An arginine in a loop gave this site its character: a large, positively charged side chain that the starting antibody met with a cluster of acids. The target was a bacterial CHY-type domain-containing protein, and the binder was an antibody Fv, with heavy chain HC and light chain LC. The structures and the binding outcomes on this page all came out of a prediction model; nothing was measured.

Target sequence: MVNVYGNTVDNETRCIHYQSYLDIIAIKFKCCGKYYPCYKCHNENESHATRRWSKEEFDERAILCGHCGYELTINEYMMTETCPHCKSHFNNRCKYDYHHYFRM
Starting design, HC then LC: VH: EVQLVESGGGLVQPGGSLRLSCAASGFTVSDYYMHWVRQAPGKGLEWVGALDDDGEKDYNSNLKSRFTISRDTSKNTVYLQMNSLRAEDTAVYYCARVDLESGIYGLDYWGQGTLVTVSS VL: DIQMTQSPSSLSASVGDRVTITCRASESVVFFLSWYQQKPGKAPKLLIYNGTDLFSGVPSRFSGSGSGTDFTLTISSLQPEDFATYYCKQIWSYPETFGQGTKVEIK

Folding the sequences together gives this model.
């Protein structure tokens, strides 16, 4: 079982900042290697600066499906609207926040 | 209102150097991705490179050894230093930005361009 | 490098016509594609970003569709001010690349 840090509110990685039914992913942060539900959770619970994944690193398994625990590569995550393992739907509006996590 | 104004273009001999400036107003350049794009006369658009909000730089691979993007935040200005210029570098050079906060992964505002002519 | 191929290279159309321009990527760019309009002597202007999203202030007659390798820009009812060259651009992989352009002429 992968540990998820931050201000989570349930077992599917929803947090105090993002609680919709579809907010079921956590992101591994390059700077510390820990999974957080969102950049706000990371920044509120860590004292170091956020570092973003570069395009050369998009084969890294850095996205966690909070429903089933499957770890996606960044490439897989960006190409899908559902978890490839459990078929749960992800929030497709997260693409507007990609720049907080990934160097675009 | 967002505005980008390029300057510094002109006639230069092959092998010479030139520094282009992109003066920004209506936003802070260090909060955005800033790009350079060029267009040879009668030709299409070509990406030159970019400077992200963290100061990381990326270039078209064939230009990387000769061109450098930088910024001066106190002047809210982005620069393109071009060295060892060749005839094929003759183009209008545009600066443009990406608005990361709006999630717009495209070049939303462009300057008017500045012409660089490399000729003996 | 990802090559972007536009079709057609040029076209002539009448006011009121539906115009379709395609852009094909040599490999998937997911949804990381934008469309630009450029008039002679002017800088390009953003029309469509993220494959399908209409940029603020762009008339609703413009629309974008597609994902992966095949993208389309549609002008539902061509207007006289739409005479221009249109470019697609990908940002998925470095170097970022443009299509070769499509010139739209009004009959």
């Amino acid at each position: 079982m992968v540990n998820v840090y931050g201000n989570t509110v349930d077992n599917e990685t929803r947090c105090i900042h993002y609680q919709s039914y579809l907010d079921i992913i956590a992101i591994k942060f390059k700077c510390c290697g820990k999974y957080y539900p969102c950049y706000k959770c990371h920044n509120e619970n860590e004292s170091h600066a956020t570092r973003r994944w570069s395009k050369e690193e998009f084969d890294e398994r850095a996205i966690l499906c909070g429903h089933c625990g499957y770890e996606l590569t960044i490439n897989e995550y960006m190409m899908t609207e559902t978890c490839p393992h459990c078929k749960s739907h992800f929030n497709n509006r997260c693409k507007y926040d990609y720049h907080h996590y990934f160097r675009m | 209102e967002v505005q980008l104004v390029e300057s510094g273009g002109g006639l230069v001999q092959p092998g010479g150097s030139l520094r282009l400036s992109c003066a920004a107003s209506g936003f802070t350049v260090s909060d955005y991705y800033m790009h350079w794009v060029r267009q040879a006369p009668g030709k299409g658009l070509e990406w030159v490179g970019a400077l992200d909000d963290d100061g990381e730089k990326d270039y078209n691979s064939n230009l990387k050894s000769r061109f450098t993007i930088s910024r001066d935040t106190s002047k809210n200005t982005v620069y393109l230093q071009m060295n060892s210029l060749r005839a094929e570098d003759t183009a209008v050079y545009y600066c443009a930005r990406v608005d990361l906060e709006s999630g717009i992964y495209g070049l939303d505002y462009w300057g008017q361009g500045t012409l660089v002519t490399v000729s003996s | 490098d990802i090559q972007m191929t536009q079709s057609p290279s040029s076209l002539s159309a009448s006011v009121g016509d539906r115009v379709t321009i395609t852009c094909r990527a040599s490999e998937s760019v997911v949804f990381f594609l934008s469309w630009y309009q450029q008039k002679p002597g002017k800088a390009p202007k953003l029309l469509i970003y993220n494959g399908t999203d209409l940029f603020s202030g762009v008339p609703s007659r413009f629309s974008g569709s597609g994902s992966g390798t095949d993208f389309t820009l549609t002008i539902s009812s061509l207007q006289p001010e739409d005479f221009a060259t249109y470019y697609c651009k990908q940002i998925w992989s470095y170097p970022e690349t443009f299509g070769q352009g499509t010139k739209v002429e009004i009959k």

Numbering ran sequentially along each chain as shown. The arginine was target Arg52. In the starting model, HC Asp52, Asp53 and Asp54 formed salt bridges with it, and HC Asp52 also reached target Arg103. HC Tyr33 and Tyr105 packed on target Met104. The light chain covered a greasier, partly aromatic patch: LC Val30, Phe31, Phe32 and Trp92 lay against target Phe58, Met78, Met79, Tyr98 and the side chain of Lys95. Each edit below was made on the working design, meaning the best one so far.

The first design carried one edit in CDR-H2, HC Asp52 to Leu. The aspartate had formed salt bridges with target Arg52 and Arg103. Scored HC Asp52 to Leu. Predicted verdict: loss. The starting design stayed the working design. The model gave Leu52 no dependable position, so its contacts could not be read. A likely reason was charge: leucine could not pair with either arginine.

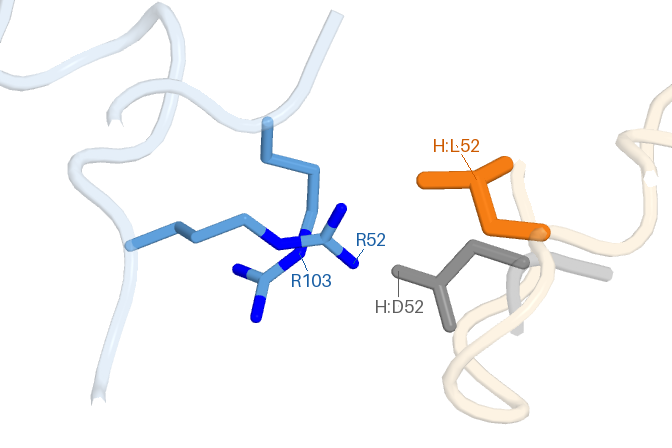
HC Asp52 to Leu, with the old side chain in gray, the new one in orange and target Arg52 and Arg103 in blue. Only one of the repeated predictions is pictured each time, with dashes for its possible hydrogen bonds; the text goes by what most predictions agree on, which may be fewer bonds.

The next design changed HC Ser102 to Asp in CDR-H3. The serine sat at the margin of the interface, with only slight contact to target Tyr96. The Ser102 to Asp variant bound the target about equally, probably, and was not carried forward. Asp102 had the same marginal contact. With so little touching the target at this position, the added charge probably had little to act on.

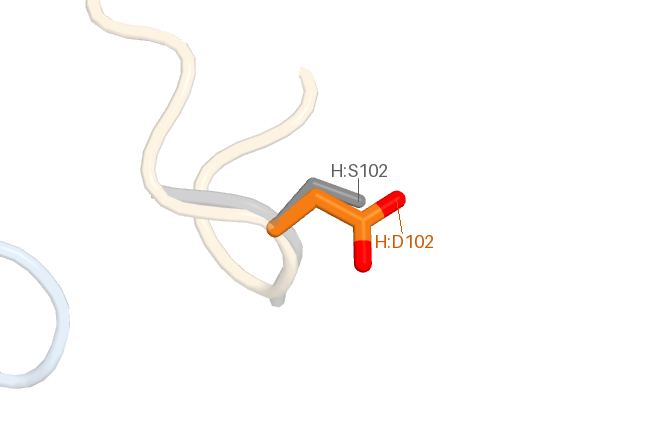
HC Ser102 to Asp, where no target residue was close enough to be drawn.

Three edits then came together: HC Tyr33 to Asp, LC Phe31 to Ile and LC Asn50 to Gly. Tyr33 had packed on target Met104 and hydrogen-bonded to its backbone, Phe31 had packed on target Lys95 and Tyr98, and Asn50 had only grazed target Tyr96. Predicted binding with the three edits worsened, and the working design was unchanged. None of the new residues was placed reliably. Two aromatic contacts had been given up at once, which may have mattered, but the set could not show which edit did the damage.

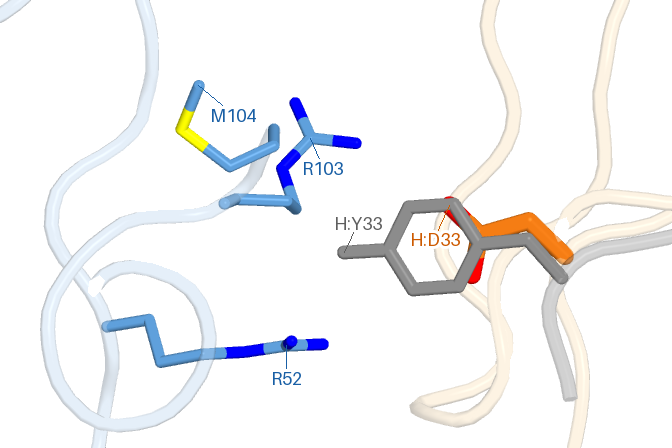
HC Tyr33 to Asp, one of the three edits, near target Arg52, Arg103 and Met104.

The following design changed LC Tyr94 to Asn in CDR-L3. The tyrosine had made only slight contact with target Lys55. Scored LC Tyr94 to Asn. Predicted verdict: gain. Asn94 was carried forward. It hydrogen-bonded to Lys55, so a compact polar side chain probably suited this lysine better than the larger ring. Elsewhere, HC Tyr33 exchanged its hydrogen bond to the Met104 backbone for one to target Arg52.

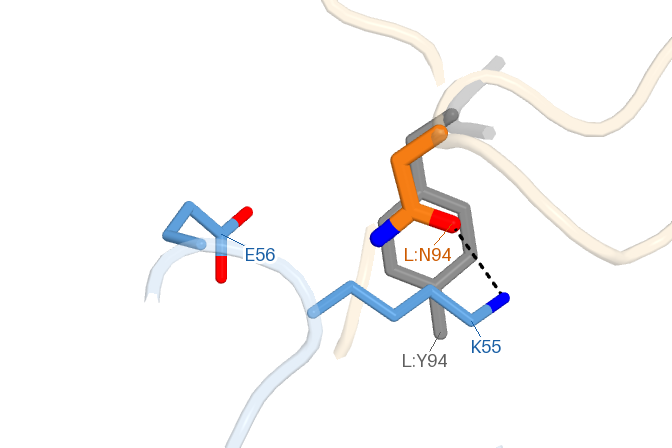
LC Tyr94 to Asn, beside target Lys55 and Glu56.

LC Asn50 to Thr came next, on its own, in CDR-L2. As before, Asn50 did little more than brush target Tyr96. The Asn50 to Thr variant bound the target about equally, probably, and the working design kept Asn50. Thr50 made the same slight contact, which would explain a neutral result. The model also lost the packing of HC Tyr105 on target Met104, without a visible cost in the outcome.

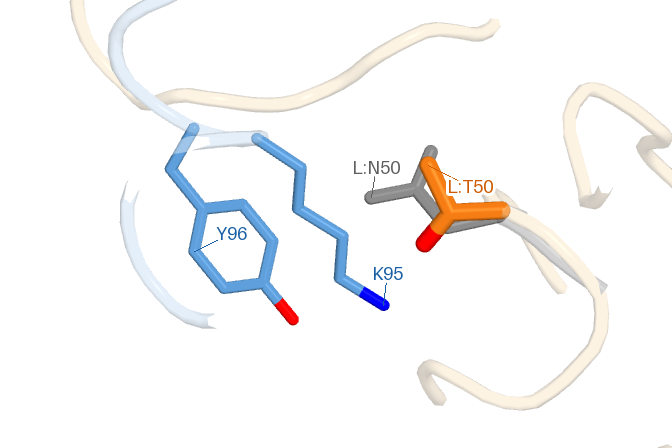
LC Asn50 to Thr, near target Lys95 and Tyr96.

The next edit was LC Trp92 to Arg in CDR-L3. The tryptophan had packed on target Phe58, Met78 and Met79. Predicted binding with Arg92 improved, and the edit joined the working design. Arg92 kept the packing on Phe58, gave up both methionines and gained a hydrogen bond to target Asn75. LC Asn94 now also packed on target Lys55. The new polar contact with Asn75 was a plausible source of the gain, since the indole had made none there.

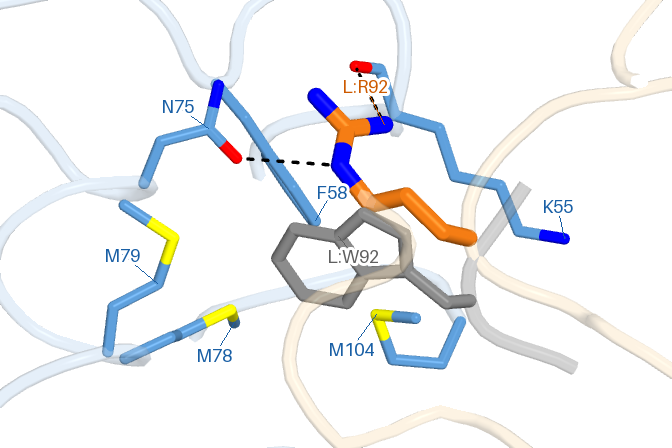
LC Trp92 to Arg, among target Lys55, Phe58, Asn75, Met78, Met79 and Met104.

Back in CDR-H2, HC Asp53 was changed to Asn. The aspartate had formed a salt bridge with target Arg52. Scored HC Asp53 to Asn. Predicted verdict: neutral. Asp53 stayed in the working design. Asn53 still hydrogen-bonded to Arg52, while HC Tyr33 lost its packing on target Met104. The neighboring acids, HC Asp52 and Asp54, probably supplied enough negative charge to cover the loss of one.

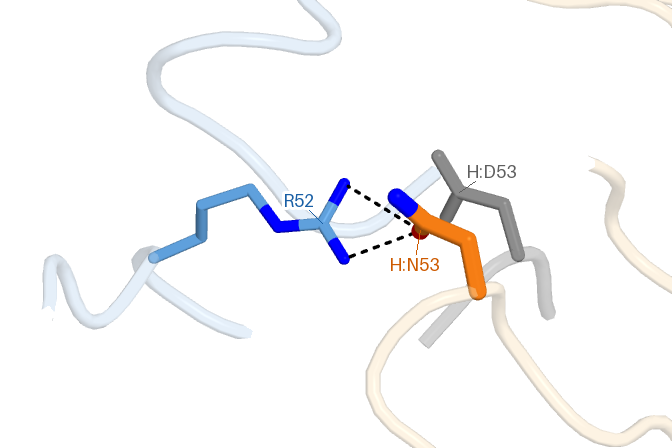
HC Asp53 to Asn, facing target Arg52.

The next design returned to LC position 92 and changed Arg92 to Tyr. The arginine had packed on target Phe58 and hydrogen-bonded to Asn75. The Arg92 to Tyr variant bound the target better, probably, and Tyr92 was carried forward. It packed on Phe58, Met78 and Met79 and kept the hydrogen bond to Asn75. A side chain both aromatic and polar seemed to combine what tryptophan and arginine had each offered in part. One less welcome change was HC Asp58 coming close to target Glu56, which has the same charge.

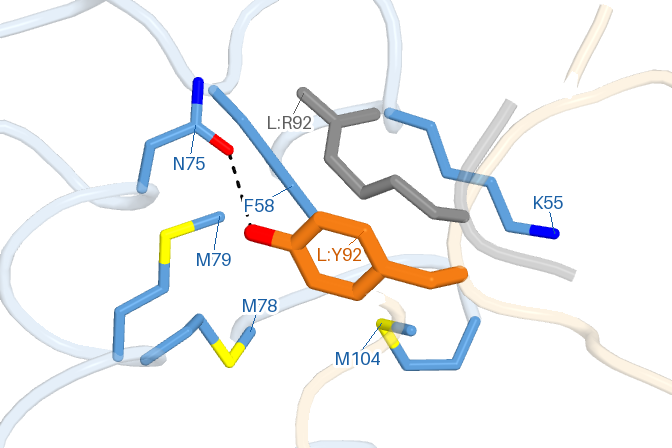
LC Arg92 to Tyr, among target Lys55, Phe58, Asn75, Met78, Met79 and Met104.

HC Asp54 to Tyr followed. This aspartate was another salt-bridge partner of target Arg52. Predicted binding with Tyr54 held about level, and the working design kept Asp54. Tyr54 packed on Arg52 instead of pairing with its charge, and HC Tyr33 lost its hydrogen bond to the same arginine. Stacking an aromatic ring against the arginine was probably a fair substitute here, with HC Asp52 and Asp53 still in place.

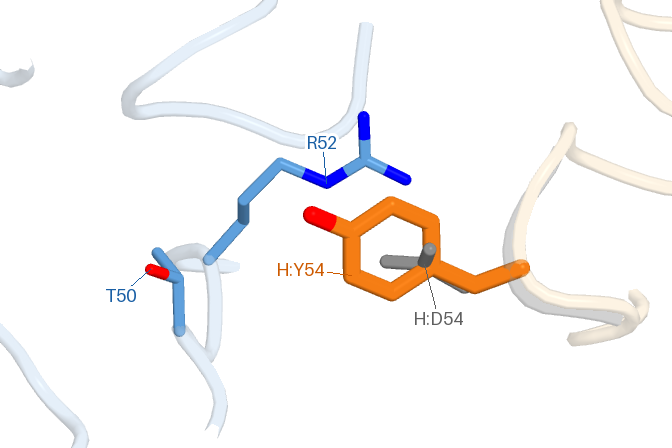
HC Asp54 to Tyr, near target Thr50 and Arg52.

The next design changed LC Val30 to Tyr in CDR-L1. The valine had packed on target Met78 and Met79. Scored LC Val30 to Tyr. Predicted verdict: a large loss. Val30 was retained. Tyr30 touched only Met79, and LC Tyr92 lost its own packing on that methionine. The bigger side chain probably crowded a place where a small one had fitted.

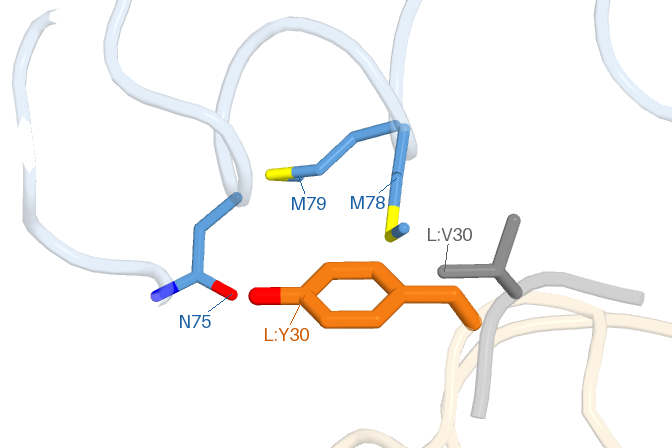
LC Val30 to Tyr, near target Asn75, Met78 and Met79.

LC Ile91 to Leu was a gentler edit in CDR-L3. The isoleucine had packed on target Met104, and its backbone had hydrogen-bonded to Lys55. The Ile91 to Leu variant bound the target about equally, probably, and was not adopted. Both contacts survived. The two side chains are alike in size and greasiness, so little change would be expected.

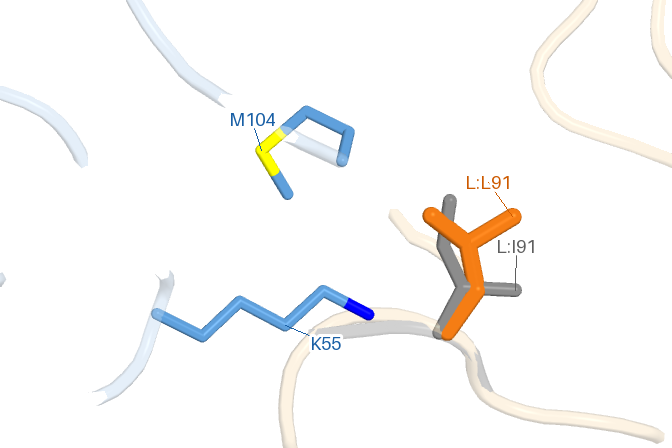
LC Ile91 to Leu, near target Lys55 and Met104.

LC Glu96 to Val removed a charge from the same loop. The glutamate had formed a salt bridge with target Lys55. Predicted binding with Val96 held, and Glu96 stayed in the working design. Val96 had only faint contact with Lys55. The lysine was still engaged by LC Asn94 and the backbone of LC Ile91, which may be why the lost salt bridge cost so little.

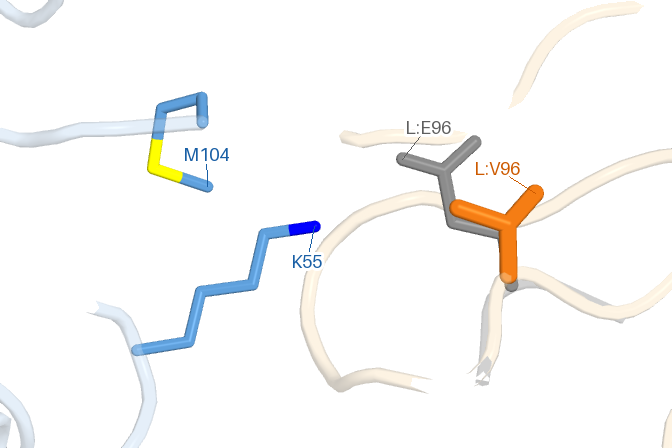
LC Glu96 to Val, near target Lys55 and Met104.

Another design combined HC Asp53 to Gly, HC Asp54 to Glu and LC Phe31 to Gln. Both aspartates had paired with target Arg52, and Phe31 had packed on target Lys95 and Tyr98. Scored the three edits together. Predicted verdict: a large loss. The working design stood. Gly53 had no lasting contact, Glu54 kept the salt bridge, and Gln31 hydrogen-bonded to Lys95. LC Phe32 lost its packing on Met78, and LC Tyr92 lost Phe58. Less greasy contact was a plausible reason, though the edits could not be separated.

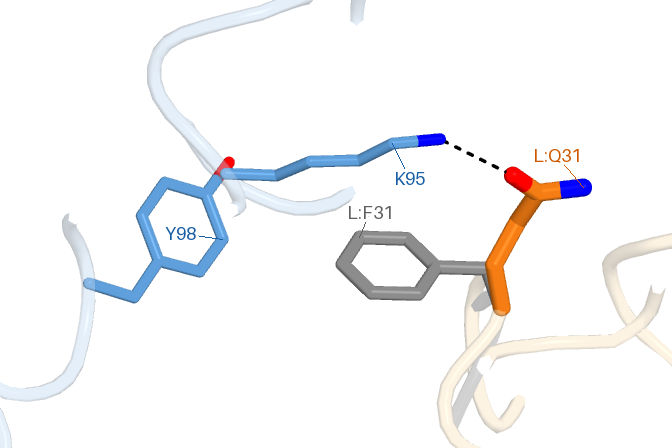
LC Phe31 to Gln, one of the three edits, near target Lys95 and Tyr98.

The next set was HC Asp54 to Val, HC Asp58 to Trp and LC Tyr92 to Asp. Asp54 had paired with target Arg52. Asp58 had paired with Arg103 while sitting near the like charge of Glu56. Tyr92 had packed on Phe58, Met78 and Met79 and hydrogen-bonded to Asn75. The triple variant bound the target far worse, probably, and was dropped. None of the three new side chains settled in a trustworthy position. The set removed two acids facing arginines and an aromatic ring facing greasy residues, but no single edit could be blamed.

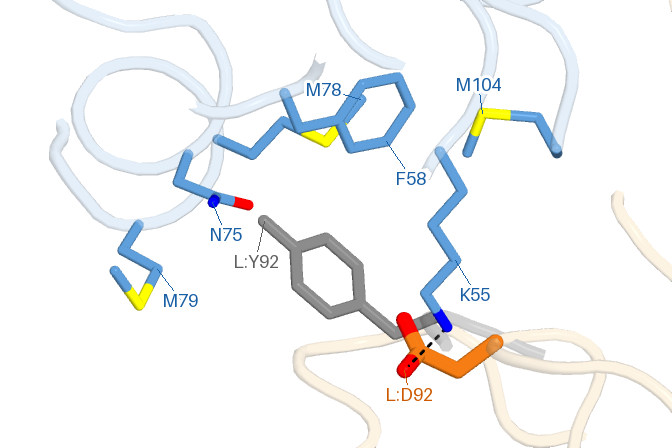
LC Tyr92 to Asp, one of the three edits, among target Lys55, Phe58, Asn75, Met78, Met79 and Met104.

LC Phe31 to Thr then tested position 31 alone. The phenylalanine was still packed on target Lys95 and Tyr98. Predicted binding with Thr31 worsened, and Phe31 was kept. Thr31 held no steady contact with the target. It was probably too small and too polar to replace the ring against Tyr98.

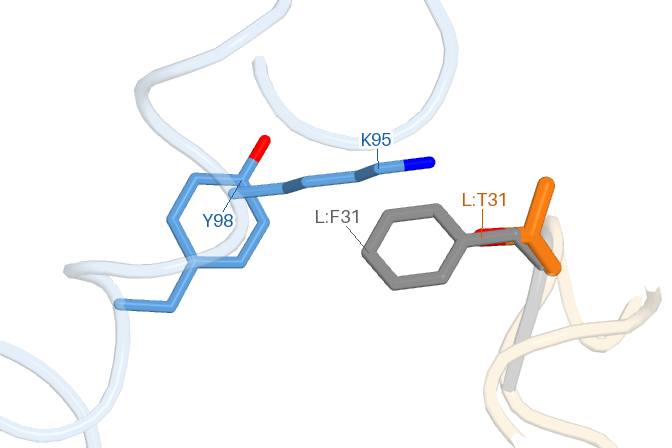
LC Phe31 to Thr, near target Lys95 and Tyr98.

A further design joined HC Asp54 to Tyr, HC Lys57 to Thr and LC Val30 to Ala. Asp54 had its salt bridge with target Arg52, Lys57 only skimmed Arg103, and Val30 packed on Met78 and Met79. Scored the three edits together. Predicted verdict: gain. All three were carried forward. Tyr54 packed on Arg52, Thr57 still only skimmed Arg103, and Ala30 touched the methionines lightly while LC Ser28 now packed on Met79. HC Tyr33 lost its hydrogen bond to Arg52. Tyr54 alone had been neutral, so the gain probably needed one or both of the other edits; the contacts did not settle which.

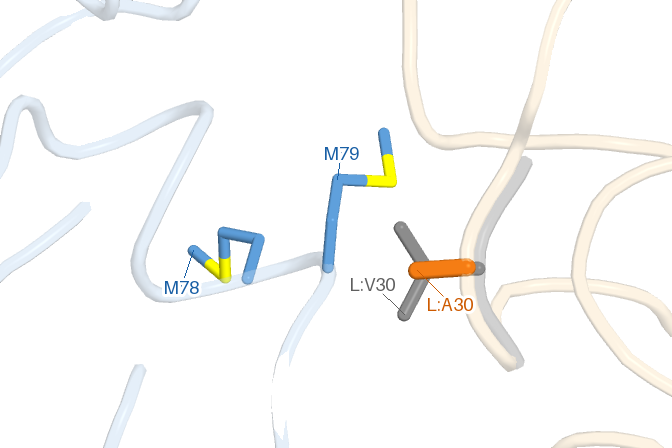
LC Val30 to Ala, one of the three edits, near target Met78 and Met79.

That last design was the best overall, and it was predicted to bind far better than the start. It carried HC Tyr54 and Thr57 and LC Ala30, Tyr92 and Asn94.

Final design, HC then LC: VH: EVQLVESGGGLVQPGGSLRLSCAASGFTVSDYYMHWVRQAPGKGLEWVGALDDYGETDYNSNLKSRFTISRDTSKNTVYLQMNSLRAEDTAVYYCARVDLESGIYGLDYWGQGTLVTVSS VL: DIQMTQSPSSLSASVGDRVTITCRASESVAFFLSWYQQKPGKAPKLLIYNGTDLFSGVPSRFSGSGSGTDFTLTISSLQPEDFATYYCKQIYSNPETFGQGTKVEIK

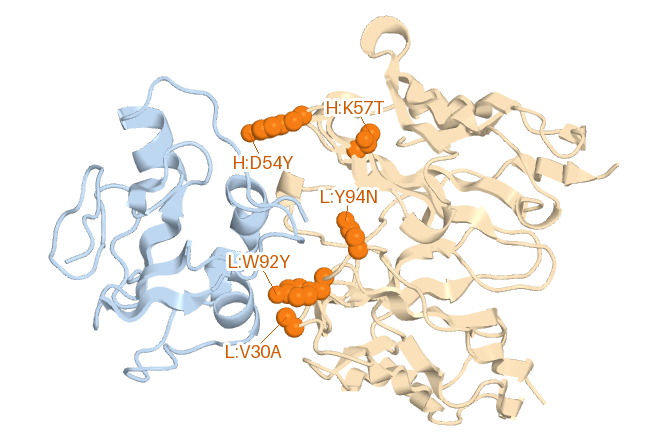
The whole final complex, with the target in pale blue, the binder in pale orange and the side chains that differ from the start as orange spheres.

Overall, the predictions favored a binder with two different faces. Toward target Arg52 and Arg103, the heavy chain needed negative charge, above all at HC Asp52, where leucine lost. Around it there was some latitude: asparagine matched aspartate at HC 53, and tyrosine matched it at HC 54. HC Asp58 and Glu56 also paired with Arg103 in the final model.

Toward target Phe58, Met78, Met79 and Tyr98, the light chain needed aromatic side chains. LC 31 favored phenylalanine, with threonine worse on its own and isoleucine and glutamine seen only in losing sets. LC 92 favored tyrosine, which packed on the greasy residues and hydrogen-bonded to Asn75. LC 30 favored something small: tyrosine there was a large loss, while alanine appeared only within a gaining set.

Near target Lys55, asparagine at LC 94 was favored over tyrosine, while LC 91 and 96 tolerated the changes tried. HC Ser102 and LC Asn50, at the margin, offered little to gain from the single edits tried. The things to avoid were uncharged greasy side chains at HC 52, bulk at LC 30 and loss of the ring at LC 31. An acid at LC 92 also looked risky, though it was only tried alongside other edits.